# Designing a minibinder against a DUF309 protein

A tryptophan stands out on one helix of our target, a DUF309 domain-containing protein from Ignavibacteria. Around it lie charged and polar side chains, small hydrophobic residues and a second tryptophan.

The target sequence: MLREPRLSASERRRFIDGMNLFNRREFWEAHEAWEEVWQNCGEESRIFFQGIIQAAAAYHLILVKKRFVGARNNIDKSLSKLELFSGRFLGVDVDALRSALLLSREAMERLGAERLHEFPERLFPRFEAQGGEGVDPKHRTIR

The starting design, a 79-residue minibinder: MSEKEKKYEEAYEKLLKEFKEELRKQGYSDEDLFLIDEQQFRESFDLIMDFEEEFDDEVFQRGLNKQIKWFKRFLEKLK

All structures and outcomes here come from computational prediction, and real binding may differ.

The binder faces that tryptophan, Trp38, and its surroundings with its third and fourth helices and the loop between them. Each variant is built on the current lead, the best design so far, and compared with it.

## E53N/R62E

The binder's loop residue Glu53 forms a salt bridge with target Arg67, while Arg62, in helix 4, only grazes target Trp28. The E53N/R62E substitution is predicted to reduce affinity for the target. Asn53 hardly reaches Arg67, and Glu62 puts a negative charge near target Glu32. Either the lost attraction or the new repulsion could be responsible.

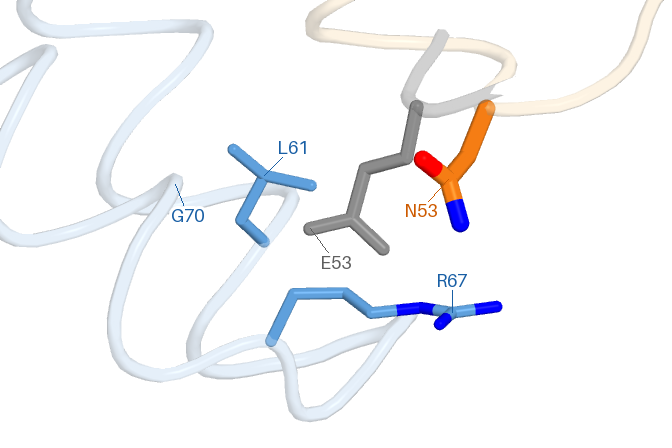
E53N near target Leu61, Arg67 and Gly70, with the old side chain in gray, the new one in orange and target residues in blue. These views use one predicted model apiece and draw its polar contacts as dashes; only those that persist from model to model count as bonds in the text.

## L47E/E52Q

Binder Leu47, in helix 3, rests against target Trp38, Ile53 and Gln54. Glu52, in the loop, touches target Trp28 and pairs with target Lys65. Computed scoring places L47E/E52Q far below the current lead. The model finds no convincing arrangement for the complex. Burying a carboxylate on a largely nonpolar patch is a plausible cost, though the charge at position 52 disappears too.

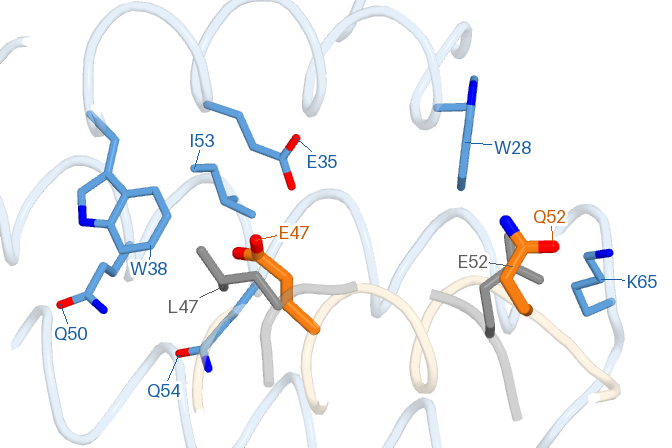
L47E/E52Q with target Trp28, Trp38, Ile53, Gln54 and Lys65.

## Q40R/F51Q

In binder helix 3, Gln40 hydrogen-bonds to target Gln39, and Phe51 nestles among the target's Trp28, His31, Ala56, Ala57 and His60. Our calculations indicate that Q40R/F51Q disfavors complex formation. Arg40 bonds to the backbone of target Cys41 but sits beside the like-charged target Arg46. Gln51 hydrogen-bonds to target His31 and Glu35 while covering less of the pocket. The new bonds apparently cannot offset the repulsion, the reduced packing, or both.

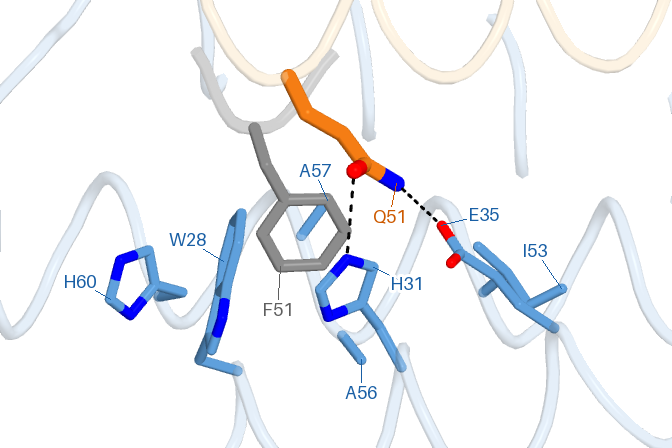
F51Q among target Trp28, His31, Glu35, Ala57 and His60.

## E52M/W70Y

Binder Glu52 still meets target Trp28 and Lys65, and Trp70, in helix 4, lies against target Glu35 and Gln39. Here is the takeaway for E52M/W70Y: predicted binding improves, and this becomes the current lead. Met52 keeps the Trp28 contact and replaces the salt bridge with a backbone hydrogen bond to Lys65. Tyr70 touches the same residues as the tryptophan did. Elsewhere, binder Gln40 switches its hydrogen bond to target Arg46. Small adjustments may add up here, but neither mutation can be credited alone.

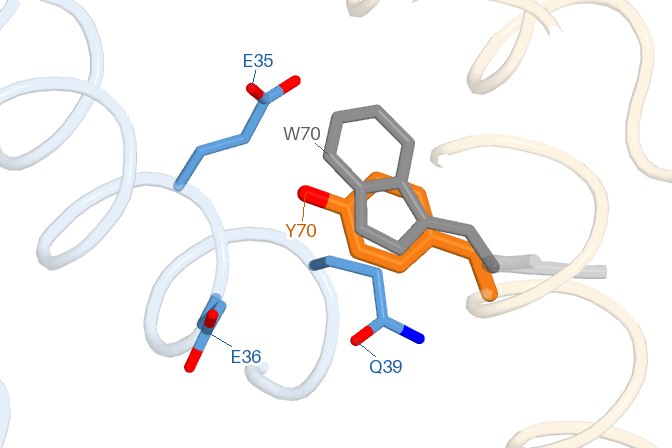
W70Y beside target Glu35, Glu36 and Gln39.

## Q40E/F51T/M52E

Binder Gln40 now touches target Trp38 and bonds to target Arg46, Phe51 fills its pocket beside target Trp28, and Met52 contacts Trp28 and target Lys65. Carrying Q40E/F51T/M52E, the binder is expected to attach more firmly, so these mutations join Tyr70 in the current lead.

The binder settles into a different position. Glu40 forms a salt bridge with Arg46 and lies against target Trp38 and Gln50. Thr51 touches target Trp28 and Leu61, while the restored Glu52 makes a backbone hydrogen bond with target Arg67. Binder Glu43 leaves Arg46 for target Gln54, Lys77 and Lys81. The gain may reflect this better pairing of binder acids with target bases.

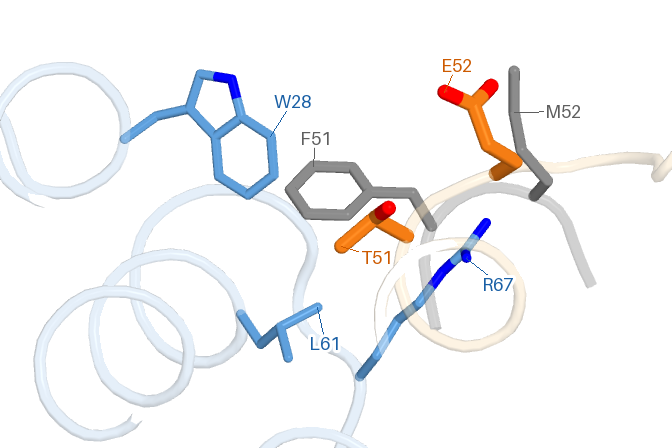
F51T/M52E with target Trp28, Leu61 and Arg67, the old binder laid onto the new pose.

## E40S/D50T/K69H

Binder Glu40 pairs with target Arg46. Asp50, in helix 3, sits against target Gly70 and hydrogen-bonds with target Arg67 and Asn74, while Lys69, in helix 4, just brushes target Gln39. The E40S/D50T/K69H substitution is predicted to reduce affinity sharply. No reliable complex emerges. Removing two well-connected acids seems a likelier cause than changing the peripheral lysine.

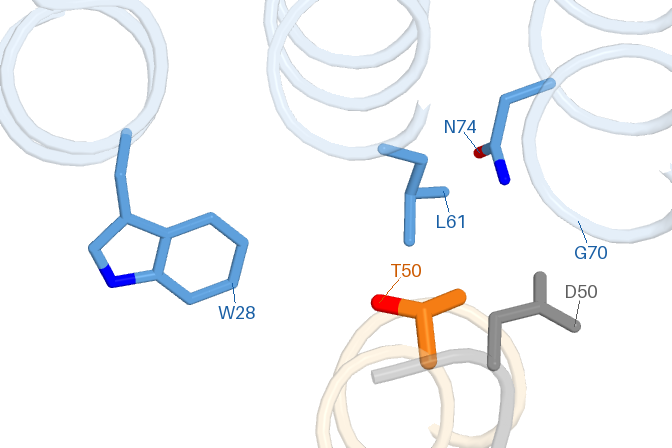
D50T near target Trp28, Leu61, Gly70 and Asn74, the variant laid onto the earlier design's pose.

## E40K/D46E/F74L

The binder's Glu40 and Asp46 form salt bridges from helix 3 to target Arg46 and Lys77, respectively. Binder Phe74, in helix 4, also leans on Arg46. Computed scoring puts E40K/D46E/F74L far below the current lead. Lys40 brings positive charge up to Arg46, and neither Glu46 nor Leu74 keeps a stable contact. The binder moves, and its Glu43 abandons target Lys81 for Arg46. Charge reversal could drive this rearrangement, although the other losses may contribute.

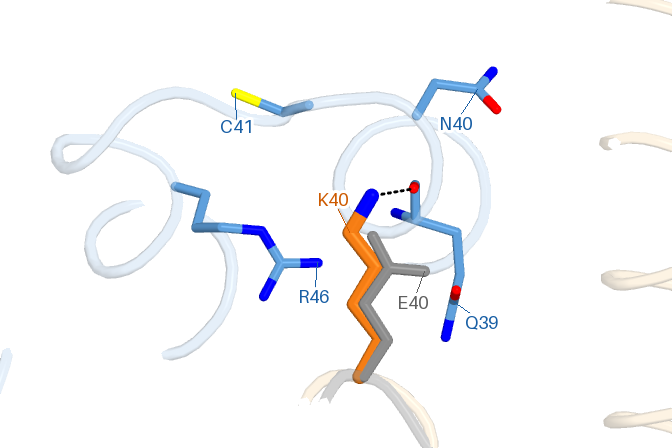
E40K near target Gln39, Asn40, Cys41 and Arg46, the old binder laid onto the new pose.

## L47S/E52Y/Y70I

Binder Leu47 now touches target Trp28 and Ala57, and Glu52 has its backbone bond with target Arg67. Binder Tyr70 hydrogen-bonds to target Glu35 while lying along target Trp38 and Gln39. Our calculations indicate that L47S/E52Y/Y70I strongly disfavors complex formation. Tyr52 preserves the backbone bond, but Ser47 only skims the target, and Ile70 retains just Trp38. The likely costs are lost hydrophobic bulk at 47 and the missing ring and hydroxyl at 70.

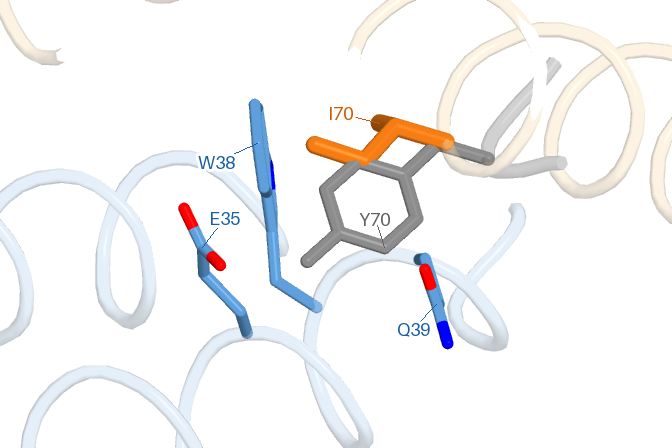
Y70I with target Glu35, Trp38 and Gln39.

## L78R

Binder Leu78, at the end of helix 4, touches Gly42 in a target loop. The takeaway for L78R is that predicted binding holds about steady, and the current lead is kept. Arg78 finds no lasting partner, which suggests that the leucine's contact at the rim contributes little.

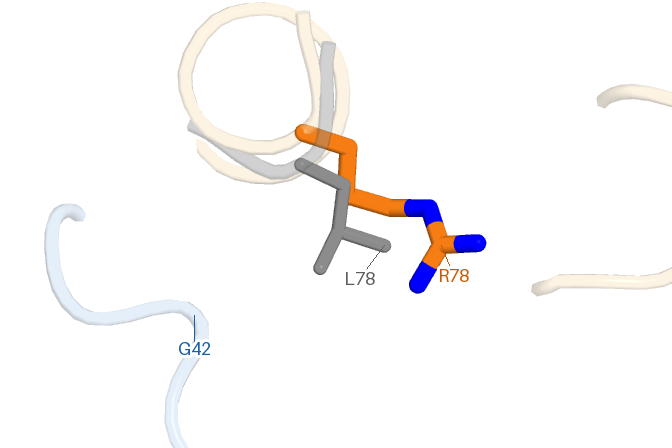
L78R beside target Gly42.

## E40Q/K69M/F74P

Binder Glu40 and Phe74 both engage target Arg46, while Lys69 is only marginally in touch with target Gln39. With E40Q/K69M/F74P, the binder is expected to attach much less firmly. Gln40 still hydrogen-bonds to Arg46 but cannot form a salt bridge. Met69 and Pro74 make no persistent contact, and binder Asp50 and Glu53 lose their bonds to target Arg67. Proline lacks a backbone amide hydrogen and may distort helix 4, so the neutralized charge is only one possible cause.

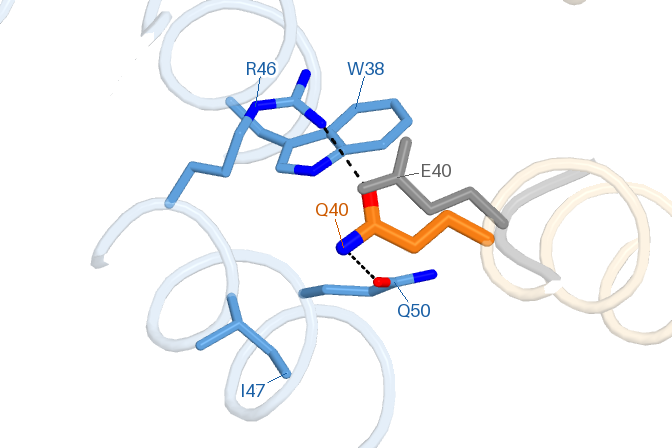
E40Q with target Trp38, Arg46, Ile47 and Gln50.

## E53H

Binder Glu53 reaches from the loop to form a salt bridge with target Arg67. The E53H substitution is predicted to enhance affinity, and it is carried into the current lead. His53 hydrogen-bonds to Arg67 instead. Farther away, binder Glu40 gains hydrogen bonds with target Trp38 and Gln50, and binder Leu47 trades target Trp28 for Ile53. Exposed salt bridges are often worth little, and the benefit may come from a subtle reseating of helix 3.

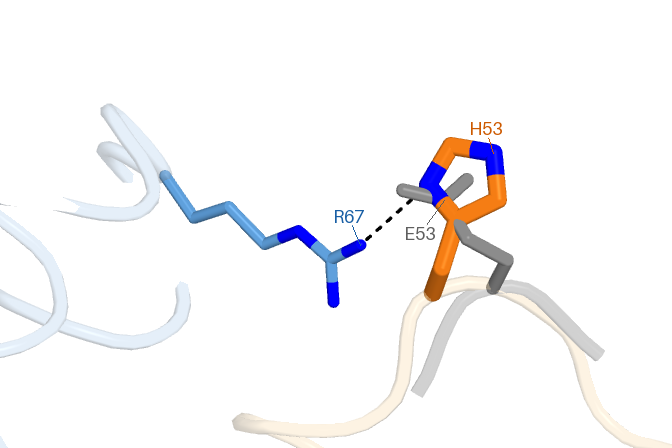
E53H beside target Arg67.

## E43R/R73M

Binder Glu43, in helix 3, hydrogen-bonds to target Gln54, touches target Lys77 and pairs with target Lys81. Binder Arg73, in helix 4, rests on target Gln39. In the computed ranking, E43R/R73M falls far below the current lead. The model cannot place this binder with confidence. An arginine facing two lysines would be repelled, a reasonable explanation even though R73M is not tested separately.

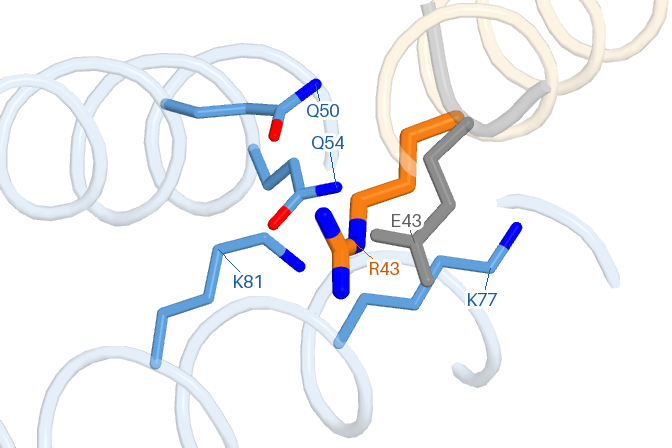
E43R near target Gln50, Gln54, Lys77 and Lys81, the variant laid onto the earlier design's pose.

## T51S

Binder Thr51, at the end of helix 3, contacts target Trp28 and Leu61. Our calculations indicate that T51S strongly disfavors complex formation. Ser51 keeps Trp28 but loses Leu61, and binder Glu40 gives up its hydrogen bonds with target Trp38 and Gln50. Serine differs from threonine by only a methyl group, which probably fills a small hydrophobic space and helps seat the whole helix.

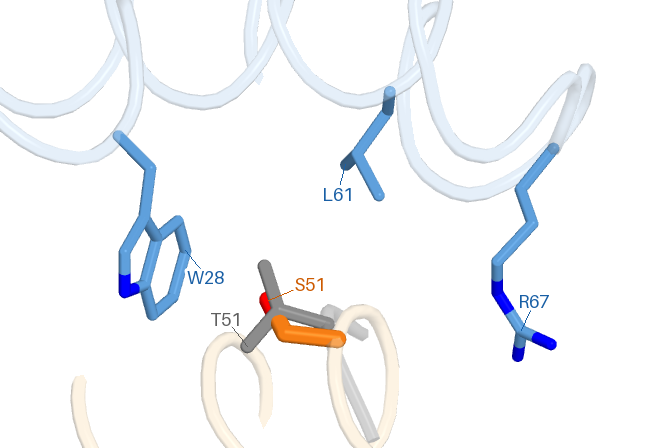
T51S with target Trp28, Leu61 and Arg67.

## E40L/E43D/T51W

Along binder helix 3, Glu40 engages target Trp38, Arg46 and Gln50; Glu43 engages target Gln54, Lys77 and Lys81; and Thr51 meets target Trp28 and Leu61. The takeaway for E40L/E43D/T51W is that predicted binding deteriorates greatly. No trustworthy structure of the complex results. Leucine cannot pair with Arg46, aspartate has less reach than glutamate, and tryptophan may crowd position 51 in this arrangement, though phenylalanine fits the earlier one. Any of these could matter.

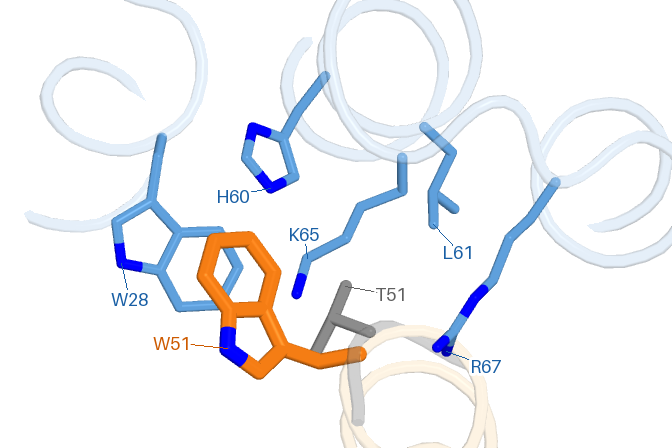
T51W near target Trp28, His60, Leu61, Lys65 and Arg67, the variant laid onto the earlier design's pose.

## L47A/L78Y

Binder Leu47 sits against target Ile53, Gln54 and Ala57, and Leu78 against target Gly42. Carrying L47A/L78Y, the binder is expected to hold the target far less firmly. Neither new side chain maintains a contact. Since position 78 tolerates arginine, the likelier cause is the gap that alanine leaves at 47.

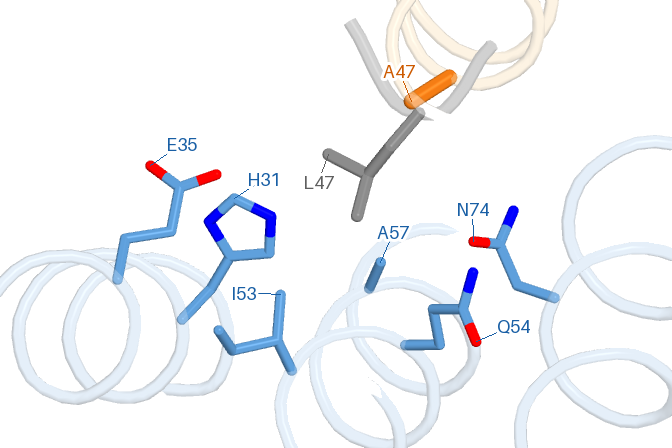
L47A near target His31, Ile53, Gln54 and Ala57.

## F74S

Binder Phe74 lies against target Gly42 and Arg46, and its backbone hydrogen-bonds to that of target Gln39. The F74S substitution is predicted to reduce affinity. Ser74 holds none of these contacts, and binder Glu40 loses hydrogen bonds nearby. The broad ring probably steadies this end of the interface, consistent with the contact lost in the leucine and proline variants.

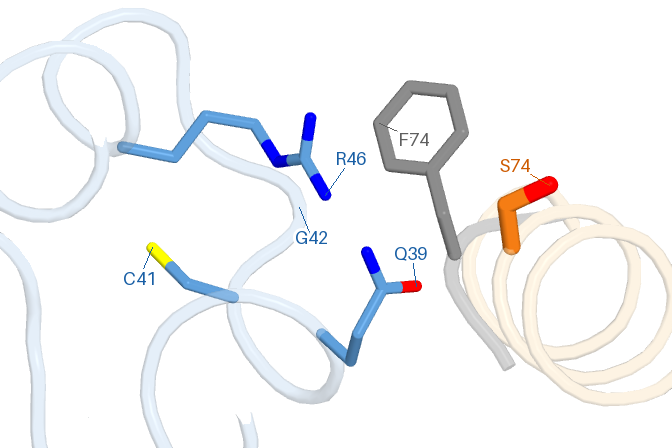
F74S with target Gln39, Cys41, Gly42 and Arg46.

## L47V

Binder Leu47 covers the patch formed by target Ile53, Gln54 and Ala57. Computed scoring places L47V below the current lead. Val47 only grazes target His31, Gln54, Ala57 and Asn74, and binder His53 loses its bond to target Arg67. Valine is hydrophobic but shorter and less suited to a helix, so reach and shape appear to matter too.

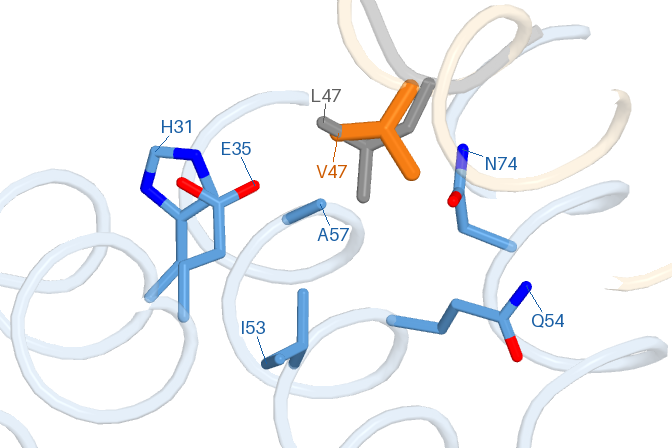
L47V near target His31, Ile53, Gln54, Ala57 and Asn74.

## What this target asks of a binder

The best design overall carries Q40E/F51T/E53H/W70Y. Its predicted binding is far better than that of the starting design, and its interface is modelled with confidence.

Its sequence: MSEKEKKYEEAYEKLLKEFKEELRKQGYSDEDLFLIDEQEFRESFDLIMDTEHEFDDEVFQRGLNKQIKYFKRFLEKLK

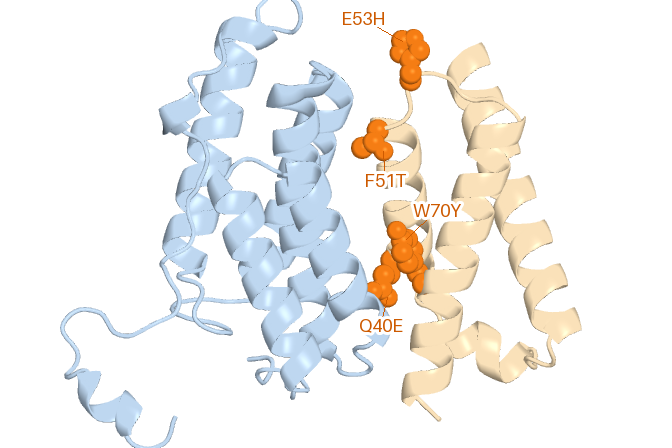
The final complex, with the target in pale blue, the binder in pale orange and side chains that differ from the start as orange spheres.

The predictions favor an acidic face on binder helix 3: Glu40 toward target Arg46, Glu43 toward target Lys81, Asp46 toward target Lys77 and Asp50 toward target Asn74. This evidence comes from combined mutations, so the pattern is firmer than any one position's share.

They also favor closely fitted packing, supported by single mutations. The binder needs leucine's reach at 47 for target Ile53 and Ala57, threonine's methyl at 51 for target Leu61, and a broad ring at 74 for target Gly42 and Arg46. Histidine is preferred to glutamate at binder position 53, beside target Arg67. Tyrosine at 70 suits target Glu35, Trp38 and Gln39, though it is never tested alone, and position 78 appears tolerant.

In the binder, the predictions argue against positive charge at 40 or 43, smaller or polar side chains at 47 or 74, serine at 51, and probably proline within helix 4.